# Fitting a nanobody to dynein light chain

How does a protein grip a surface that is partly greasy and partly charged? That was the problem posed by this largely helical site on dynein light chain from Bryopsida. Leucine, methionine and tyrosine lay beside histidine, lysine and arginine, so a nanobody had to cover hydrocarbon without stranding polar groups away from water.

Our target: MLDPSPSLLSRRAKLKEPSKAAEEQTLIGETDMPHLMQSHALRVASEALDSHNVTDCKEIACYIKKQFDKTYGAGWQCVTGVGFGSYITHSSGSFIHFCIGRLAVMLFKAAT

Our starting nanobody: EVQLVESGGGLVQAGGSLRLSCVASGINASLEFVAWYRQPPGNERDWVATIYDEETVYADSVKGRFTVSRDNAKNTLYLQMNSLEPEDTATYYCWDVLKDIWGQGTLVTVSS

The predicted pose of the binder on its target:
Amino acid sequence: MLDPSPSLLSRRAKLKEPSKAAEEQTLIGETDMPHLMQSHALRVASEALDSHNVTDCKEIACYIKKQFDKTYGAGWQCVTGVGFGSYITHSSGSFIHFCIGRLAVMLFKAAT
Amino acid sequence: EVQLVESGGGLVQAGGSLRLSCVASGINASLEFVAWYRQPPGNERDWVATIYDEETVYADSVKGRFTVSRDNAKNTLYLQMNSLEPEDTATYYCWDVLKDIWGQGTLVTVSS
Repeated sequence: MLDPSPSLLSRRAKLKEPSKAAEEQTLIGETDMPHLMQSHALRVASEALDSHNVTDCKEIACYIKKQFDKTYGAGWQCVTGVGFGSYITHSSGSFIHFCIGRLAVMLFKAAT
Repeated sequence: EVQLVESGGGLVQAGGSLRLSCVASGINASLEFVAWYRQPPGNERDWVATIYDEETVYADSVKGRFTVSRDNAKNTLYLQMNSLEPEDTATYYCWDVLKDIWGQGTLVTVSS
């Protein structure tokens, strides 16, 4: 047995096959978040990818949403996936769309 | 290496005021993103407020009565608590969101 542990899967498993997975690449798209909040969103998403099976997009979105609820109060929503269109209304300063590899993350606080 | 120390807790009658302090110390200590939490006796921790960049968000239960301010020169965050109620009795903690560091807490007791 060459390797008793799937280290590549535990680190980057969610972006598909380890041997053909893209290098981790973070691309921030549209956002109106303050700069430090953007950094926090990226950190939380990275934590989700390190501690969850990345094929479980719903579990990743749940983790991110819950961390933001904990930090900034309830009402956060998170969507993750490979490709989706969206049009949403959000509170000022509370929207970010970014990618880590092929995984897209949209995180926002709904308008009231 | 970085430490947070809360202070300013004590016994106060309902309707009174207290100001809590959270002092950050250590190498590269800063209060970039900080949340206040409180833990009532025998209960779970409740979110109180978060300050990030130049904005502050508050839990509904304290909005209008509590105010967060920051003194960067002293590496100190303040929680001004007015119109205190017995339900505000709790140990109050500050939490450095980015470093994931908690203070040891300061006890506030509000008597009727």

Every structure and outcome here was predicted by computation, and nothing was measured in an assay. Numbering runs sequentially along each chain, without an antibody scheme. Each mutant carried a substitution in the binder and was compared with the reference, the best design up to that point.

## 1. Threonine 50 to asparagine

We began in the binding loop CDR2, where Thr50 hydrogen-bonded to the backbone of target Thr71 and rested against Thr71 and Tyr72. The asparagine mutant ranked worse. It could not be placed reliably on the target; perhaps its longer amide could not reproduce threonine's geometry.

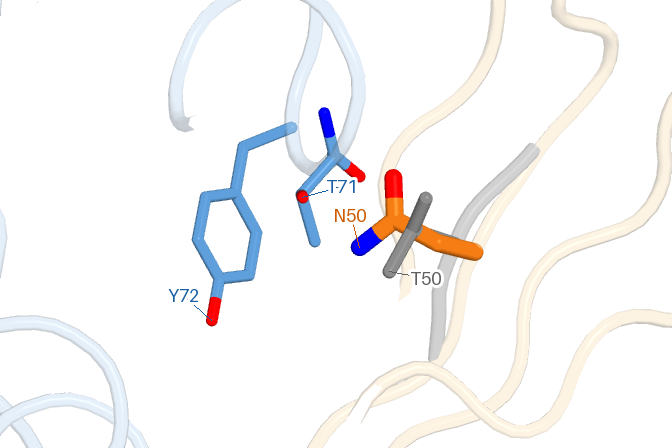
Threonine 50 (gray) to asparagine (orange) near target Thr71 and Tyr72 (blue), with the mutant overlaid on the earlier pose. In every panel, a dashed line is a polar contact in that particular model; only those that persist from model to model count as bonds in the text.

## 2. Valine 97 to tyrosine

Val97, in CDR3, touched target His40 and Thr71. Tyrosine here was predicted to weaken binding. The binder's placement became uncertain, possibly because the ring needed more room than valine had occupied.

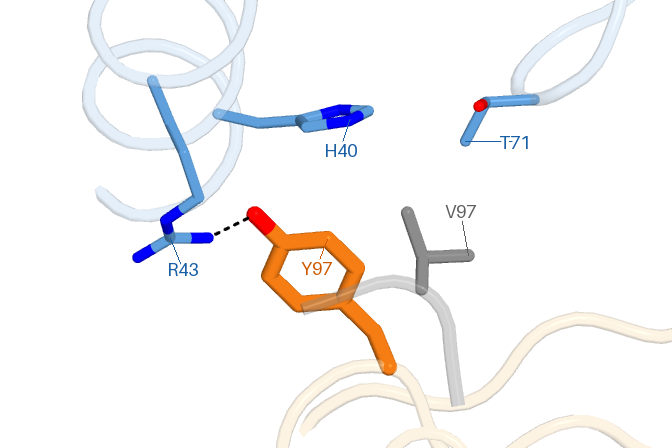
Valine 97 to tyrosine, with target His40, Arg43 and Thr71.

## 3. Threonine 50 to tyrosine

Would a ring suit the spot where Thr50 met target Thr71 and Tyr72? The modelled interaction got weaker. No dependable arrangement emerged, but tyrosine's hydroxyl probably lay too far out to keep the backbone hydrogen bond.

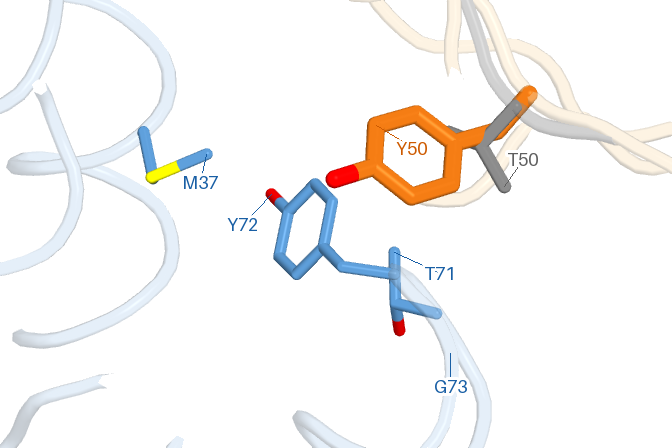
Threonine 50 to tyrosine, overlaid on the earlier pose beside target Met37, Thr71, Tyr72 and Gly73.

## 4. Threonine 50 to isoleucine

Isoleucine kept the branched shape of Thr50 beside target Thr71 and Tyr72, without the hydroxyl. This substitution was expected to hurt. Its contacts were unresolved, though a larger, purely hydrocarbon side chain could plausibly have left the target's backbone without a partner.

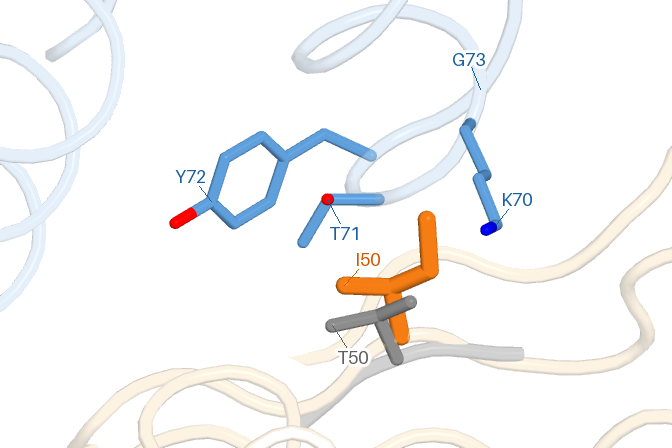
Threonine 50 to isoleucine, overlaid on the earlier pose beside target Lys70 through Gly73.

## 5. Tyrosine 52 to phenylalanine

Tyr52 in CDR2 lay against target Pro34, Met37 and Tyr72. Removing its hydroxyl left the ranking about the same, and the starting design remained the reference. Phenylalanine made no consistent contact, suggesting that the old packing was dispensable.

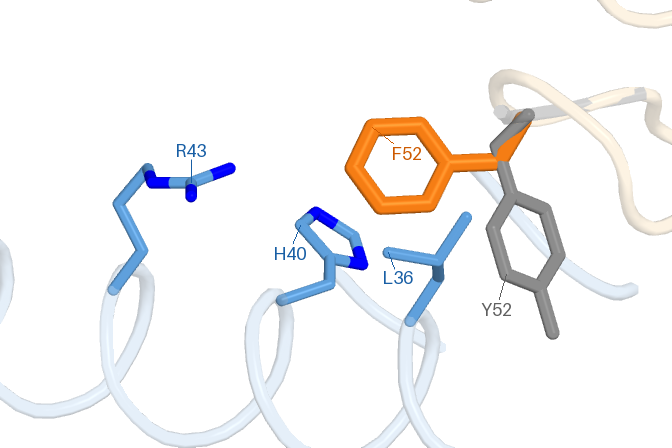
Tyrosine 52 to phenylalanine near target Leu36, His40 and Arg43, with the old binder overlaid on the new pose.

## 6. Serine 30 to aspartate

Ser30, in CDR1, had no lasting contact with the target. The aspartate mutant ranked better and became the reference. Asp30 found no steady partner either, so its contacts did not explain the gain.

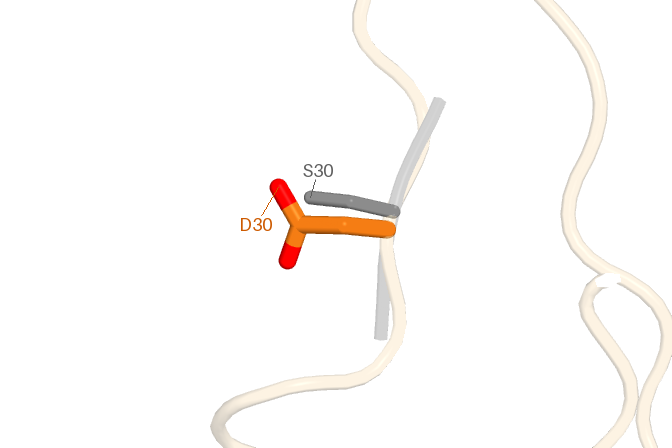
Serine 30 to aspartate, with the old binder overlaid on the new pose and no target residue close enough to draw.

## 7. Threonine 50 to serine

In the new reference, Thr50 still bonded to the backbone of target Thr71. Serine, which kept the hydroxyl and dropped the methyl, ranked far worse. The complex had no trustworthy geometry. A hydroxyl alone was apparently insufficient, and the methyl may have held it in position.

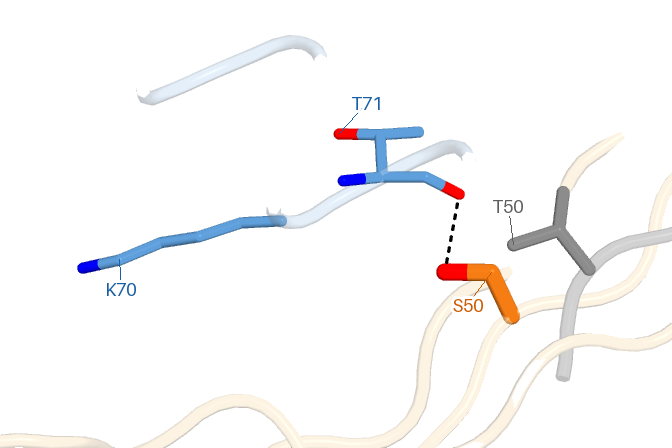
Threonine 50 to serine, with target Lys70 and Thr71.

## 8. Phenylalanine 33 to glutamate

By now Phe33 in CDR1 sat among target Leu36, Met37, His40 and Tyr72. Glutamate was predicted to weaken binding greatly. No convincing pose remained, probably because a carboxylate would have to shed water in largely nonpolar surroundings.

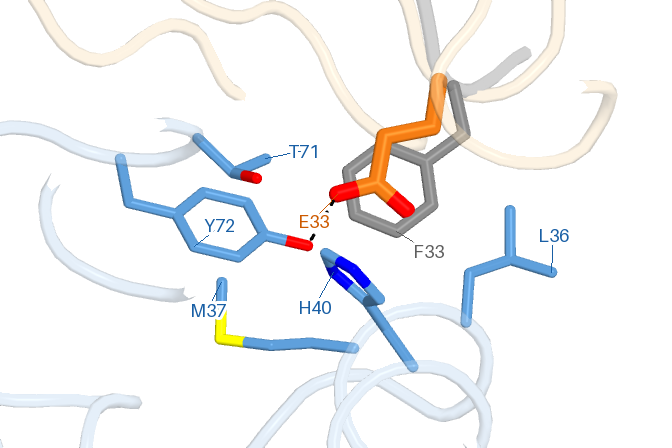
Phenylalanine 33 to glutamate, with target Leu36, Met37, His40, Thr71 and Tyr72.

## 9. Aspartate 100 to glutamine

Asp100 in CDR3 lay near another negative charge, target Glu47. With neutral glutamine, the modelled interaction got much weaker. The binder could no longer be placed with confidence. Relieving repulsion could not account for that; aspartate may have supported the loop's own shape.

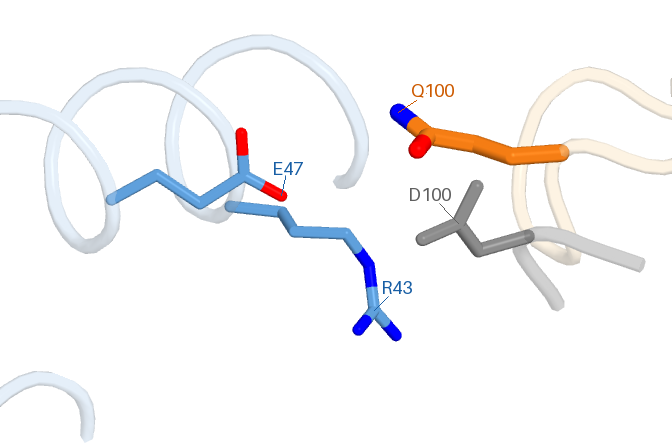
Aspartate 100 to glutamine, with target Arg43 and Glu47.

## 10. Phenylalanine 33 to leucine

Here a smaller hydrocarbon replaced the ring that touched target Leu36, Met37, His40 and Tyr72. The mutant ranked far better, and Leu33 joined Asp30 in the reference. Leucine nestled against target His40 and Thr71, while binder Tyr52 left target Pro34 and binder Trp95 left target Thr71. A compact nonpolar side chain probably let the surfaces settle together more comfortably.

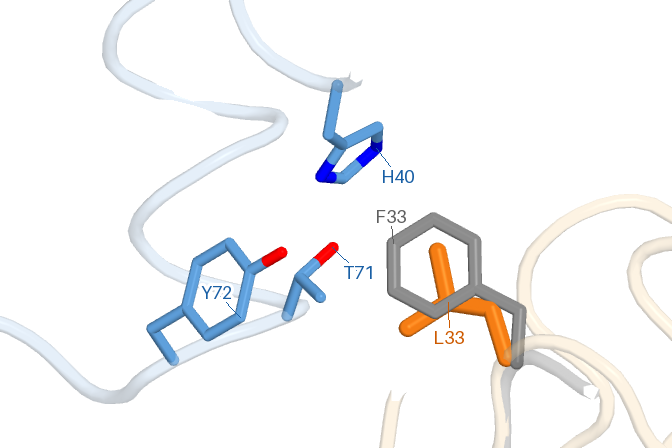
Phenylalanine 33 to leucine near target His40, Thr71 and Tyr72, with the old binder overlaid on the new pose.

## 11. Threonine 50 to tryptophan

Thr50 now touched target Tyr72 and kept its bond to the Thr71 backbone. Tryptophan was expected to hurt badly. It yielded no reliable pose, consistent with a bulky ring disrupting a closely fitted polar contact.

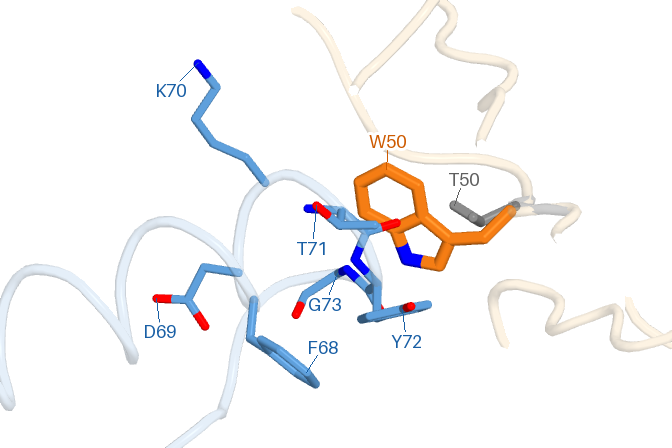
Threonine 50 to tryptophan, overlaid on the earlier pose beside target Phe68 through Gly73.

## 12. Leucine 98 to phenylalanine

Leu98 in CDR3 leaned on target Arg43. Phenylalanine was predicted to strengthen binding and was carried forward. It reached both His40 and Arg43 on the target, although binder Val57 lost touch with target Tyr72. Its flat ring likely suited the planar groups of histidine and arginine.

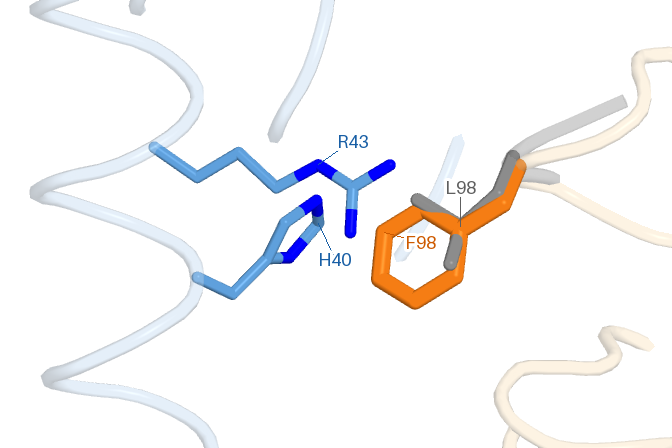
Leucine 98 to phenylalanine, with target His40 and Arg43.

## 13. Tryptophan 95 to aspartate

Trp95 in CDR3 lay against target Lys70. The aspartate mutant ranked worse. Asp95 only grazed the lysine, and binder Phe98 lost target His40. Elsewhere, binder Glu55 gained a hydrogen bond to the backbone of target His35, and binder Val57 regained target Tyr72. Opposite charge was apparently no replacement for tryptophan's broad surface.

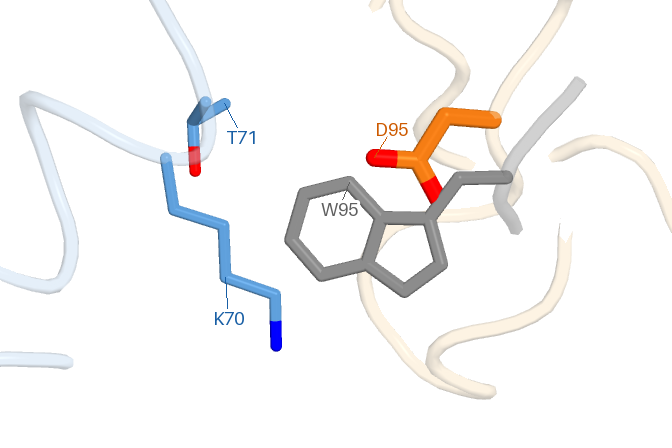
Tryptophan 95 to aspartate, with target Lys70 and Thr71.

## 14. Glutamate 54 to aspartate

Glu54 in CDR2 had no regular partner on the target. Shortening it left the ranking essentially unchanged, and the reference stood. Asp54 also lacked a partner, and a new hydrogen bond from binder Glu55 to the backbone of target His35 brought no evident benefit.

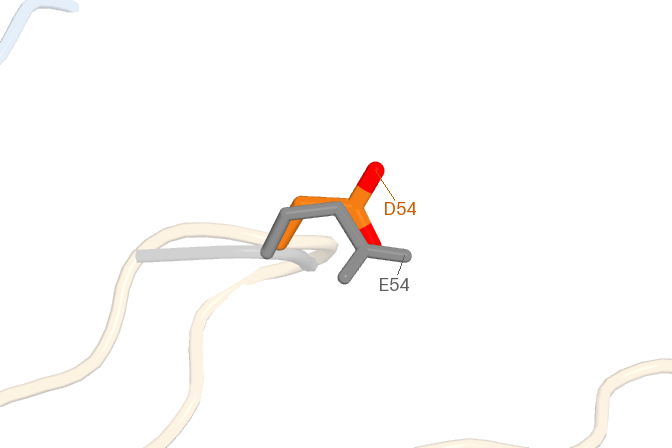
Glutamate 54 to aspartate, with no target residue near enough to draw.

## 15. Tyrosine 52 to glycine

Tyr52 now rested on target Leu36 and His40. Deleting its whole side chain made little difference to the ranking, and the substitution was not kept. Glycine scarcely reached Leu36, and binder Glu55 lost its hold on that residue. Neighbours may have compensated: binder Asp53 bonded to the Leu36 backbone, while binder Leu33 and Glu54 picked up target Tyr72 and Pro34, respectively.

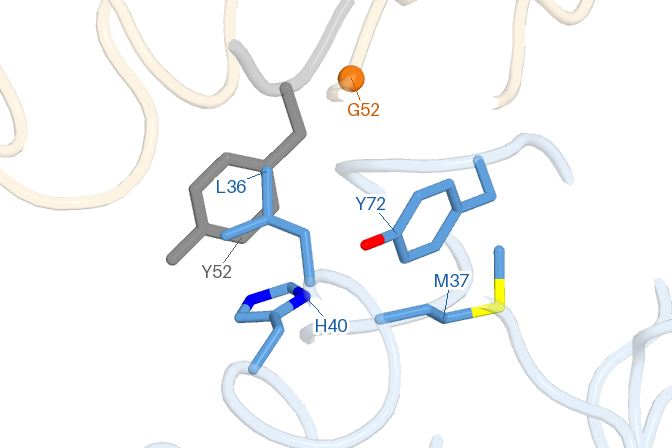
Tyrosine 52 to glycine, with target Leu36, Met37, His40 and Tyr72.

## 16. Tyrosine 52 to leucine

Leucine next replaced the same ring beside target Leu36 and His40. This mutant ranked about level with the reference, which stayed. Leu52 touched target Leu36 and Tyr72, binder Tyr37 added packing against target Lys70, and binder Phe98 reached Leu36. Binder Glu55 let go of Leu36, so gains and losses may have cancelled.

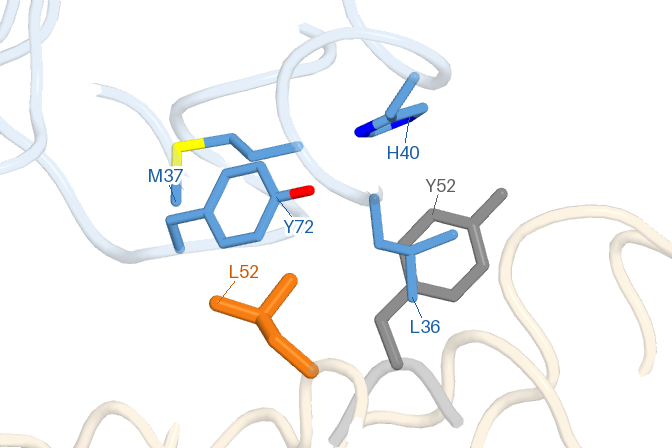
Tyrosine 52 to leucine, with target Leu36, Met37, His40 and Tyr72.

## 17. Tryptophan 95 to glutamate

Glutamate put a longer acid where Trp95 met target Lys70. The modelled interaction got weaker. Glu95 hardly brushed the lysine, and the surrounding contacts shifted just as they had with aspartate. Lost packing again seemed the likely cause.

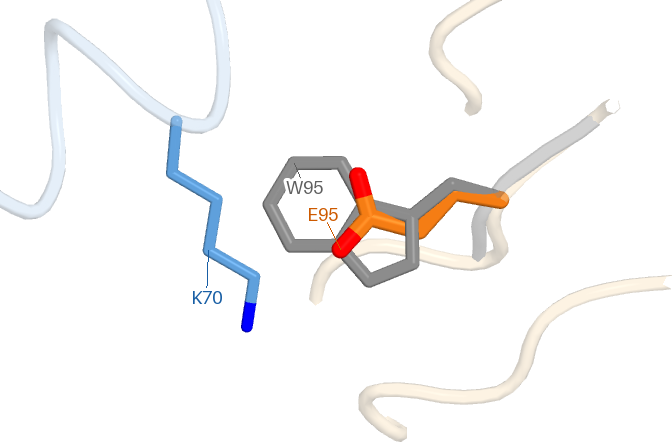
Tryptophan 95 to glutamate near target Lys70, with the old binder overlaid on the new pose.

## 18. Tyrosine 52 to glutamate

This substitution brought a charge to where Tyr52 touched target Leu36 and His40. The mutant ranked far worse. Yet Glu52 contacted target Leu36, Met37 and Tyr72, hydrogen-bonding to Tyr72 and the Met37 backbone. Since the uncharged replacements were tolerated, burying a carboxylate probably cost more than those bonds repaid.

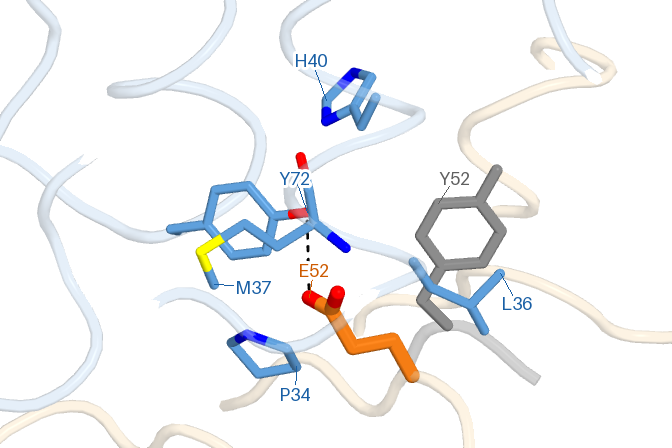
Tyrosine 52 to glutamate, with target Pro34, Leu36, Met37, His40 and Tyr72.

## What the target asked of a binder

The best design combined serine 30 to aspartate, phenylalanine 33 to leucine and leucine 98 to phenylalanine. It ranked far better than the start, and its interface was predicted with confidence.

Its sequence: EVQLVESGGGLVQAGGSLRLSCVASGINADLELVAWYRQPPGNERDWVATIYDEETVYADSVKGRFTVSRDNAKNTLYLQMNSLEPEDTATYYCWDVFKDIWGQGTLVTVSS

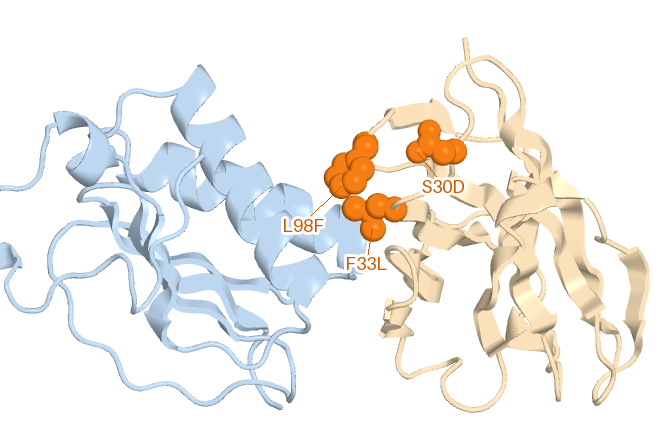
The whole final complex, with the target pale blue, the binder pale orange and the side chains that differ from the start as orange spheres.

The predictions favored a binder that held the target's Lys70 to Gly73 stretch through backbone hydrogen bonds and close packing. Binder Thr50, small, branched and bearing a hydroxyl, outranked every replacement tried. Framework Tyr37 and Trp47 also bonded to that backbone, though neither was varied.

Around those bonds, the predictions favored hydrophobic binder side chains of fitting size: leucine at 33 against target His40 and Thr71, tryptophan at 95 against Lys70, compact valine at 97 against Thr71, and phenylalanine at 98 against His40 and Arg43. They also preferred aspartate at binder positions 30 and 100, for reasons the contacts left open. Position 52 accepted uncharged residues of very different sizes.

What they advised against was replacing Thr50, crowding position 97, or putting an acid at 33, 52 or 95, even where a nearby lysine or a new hydrogen bond made the charge look attractive.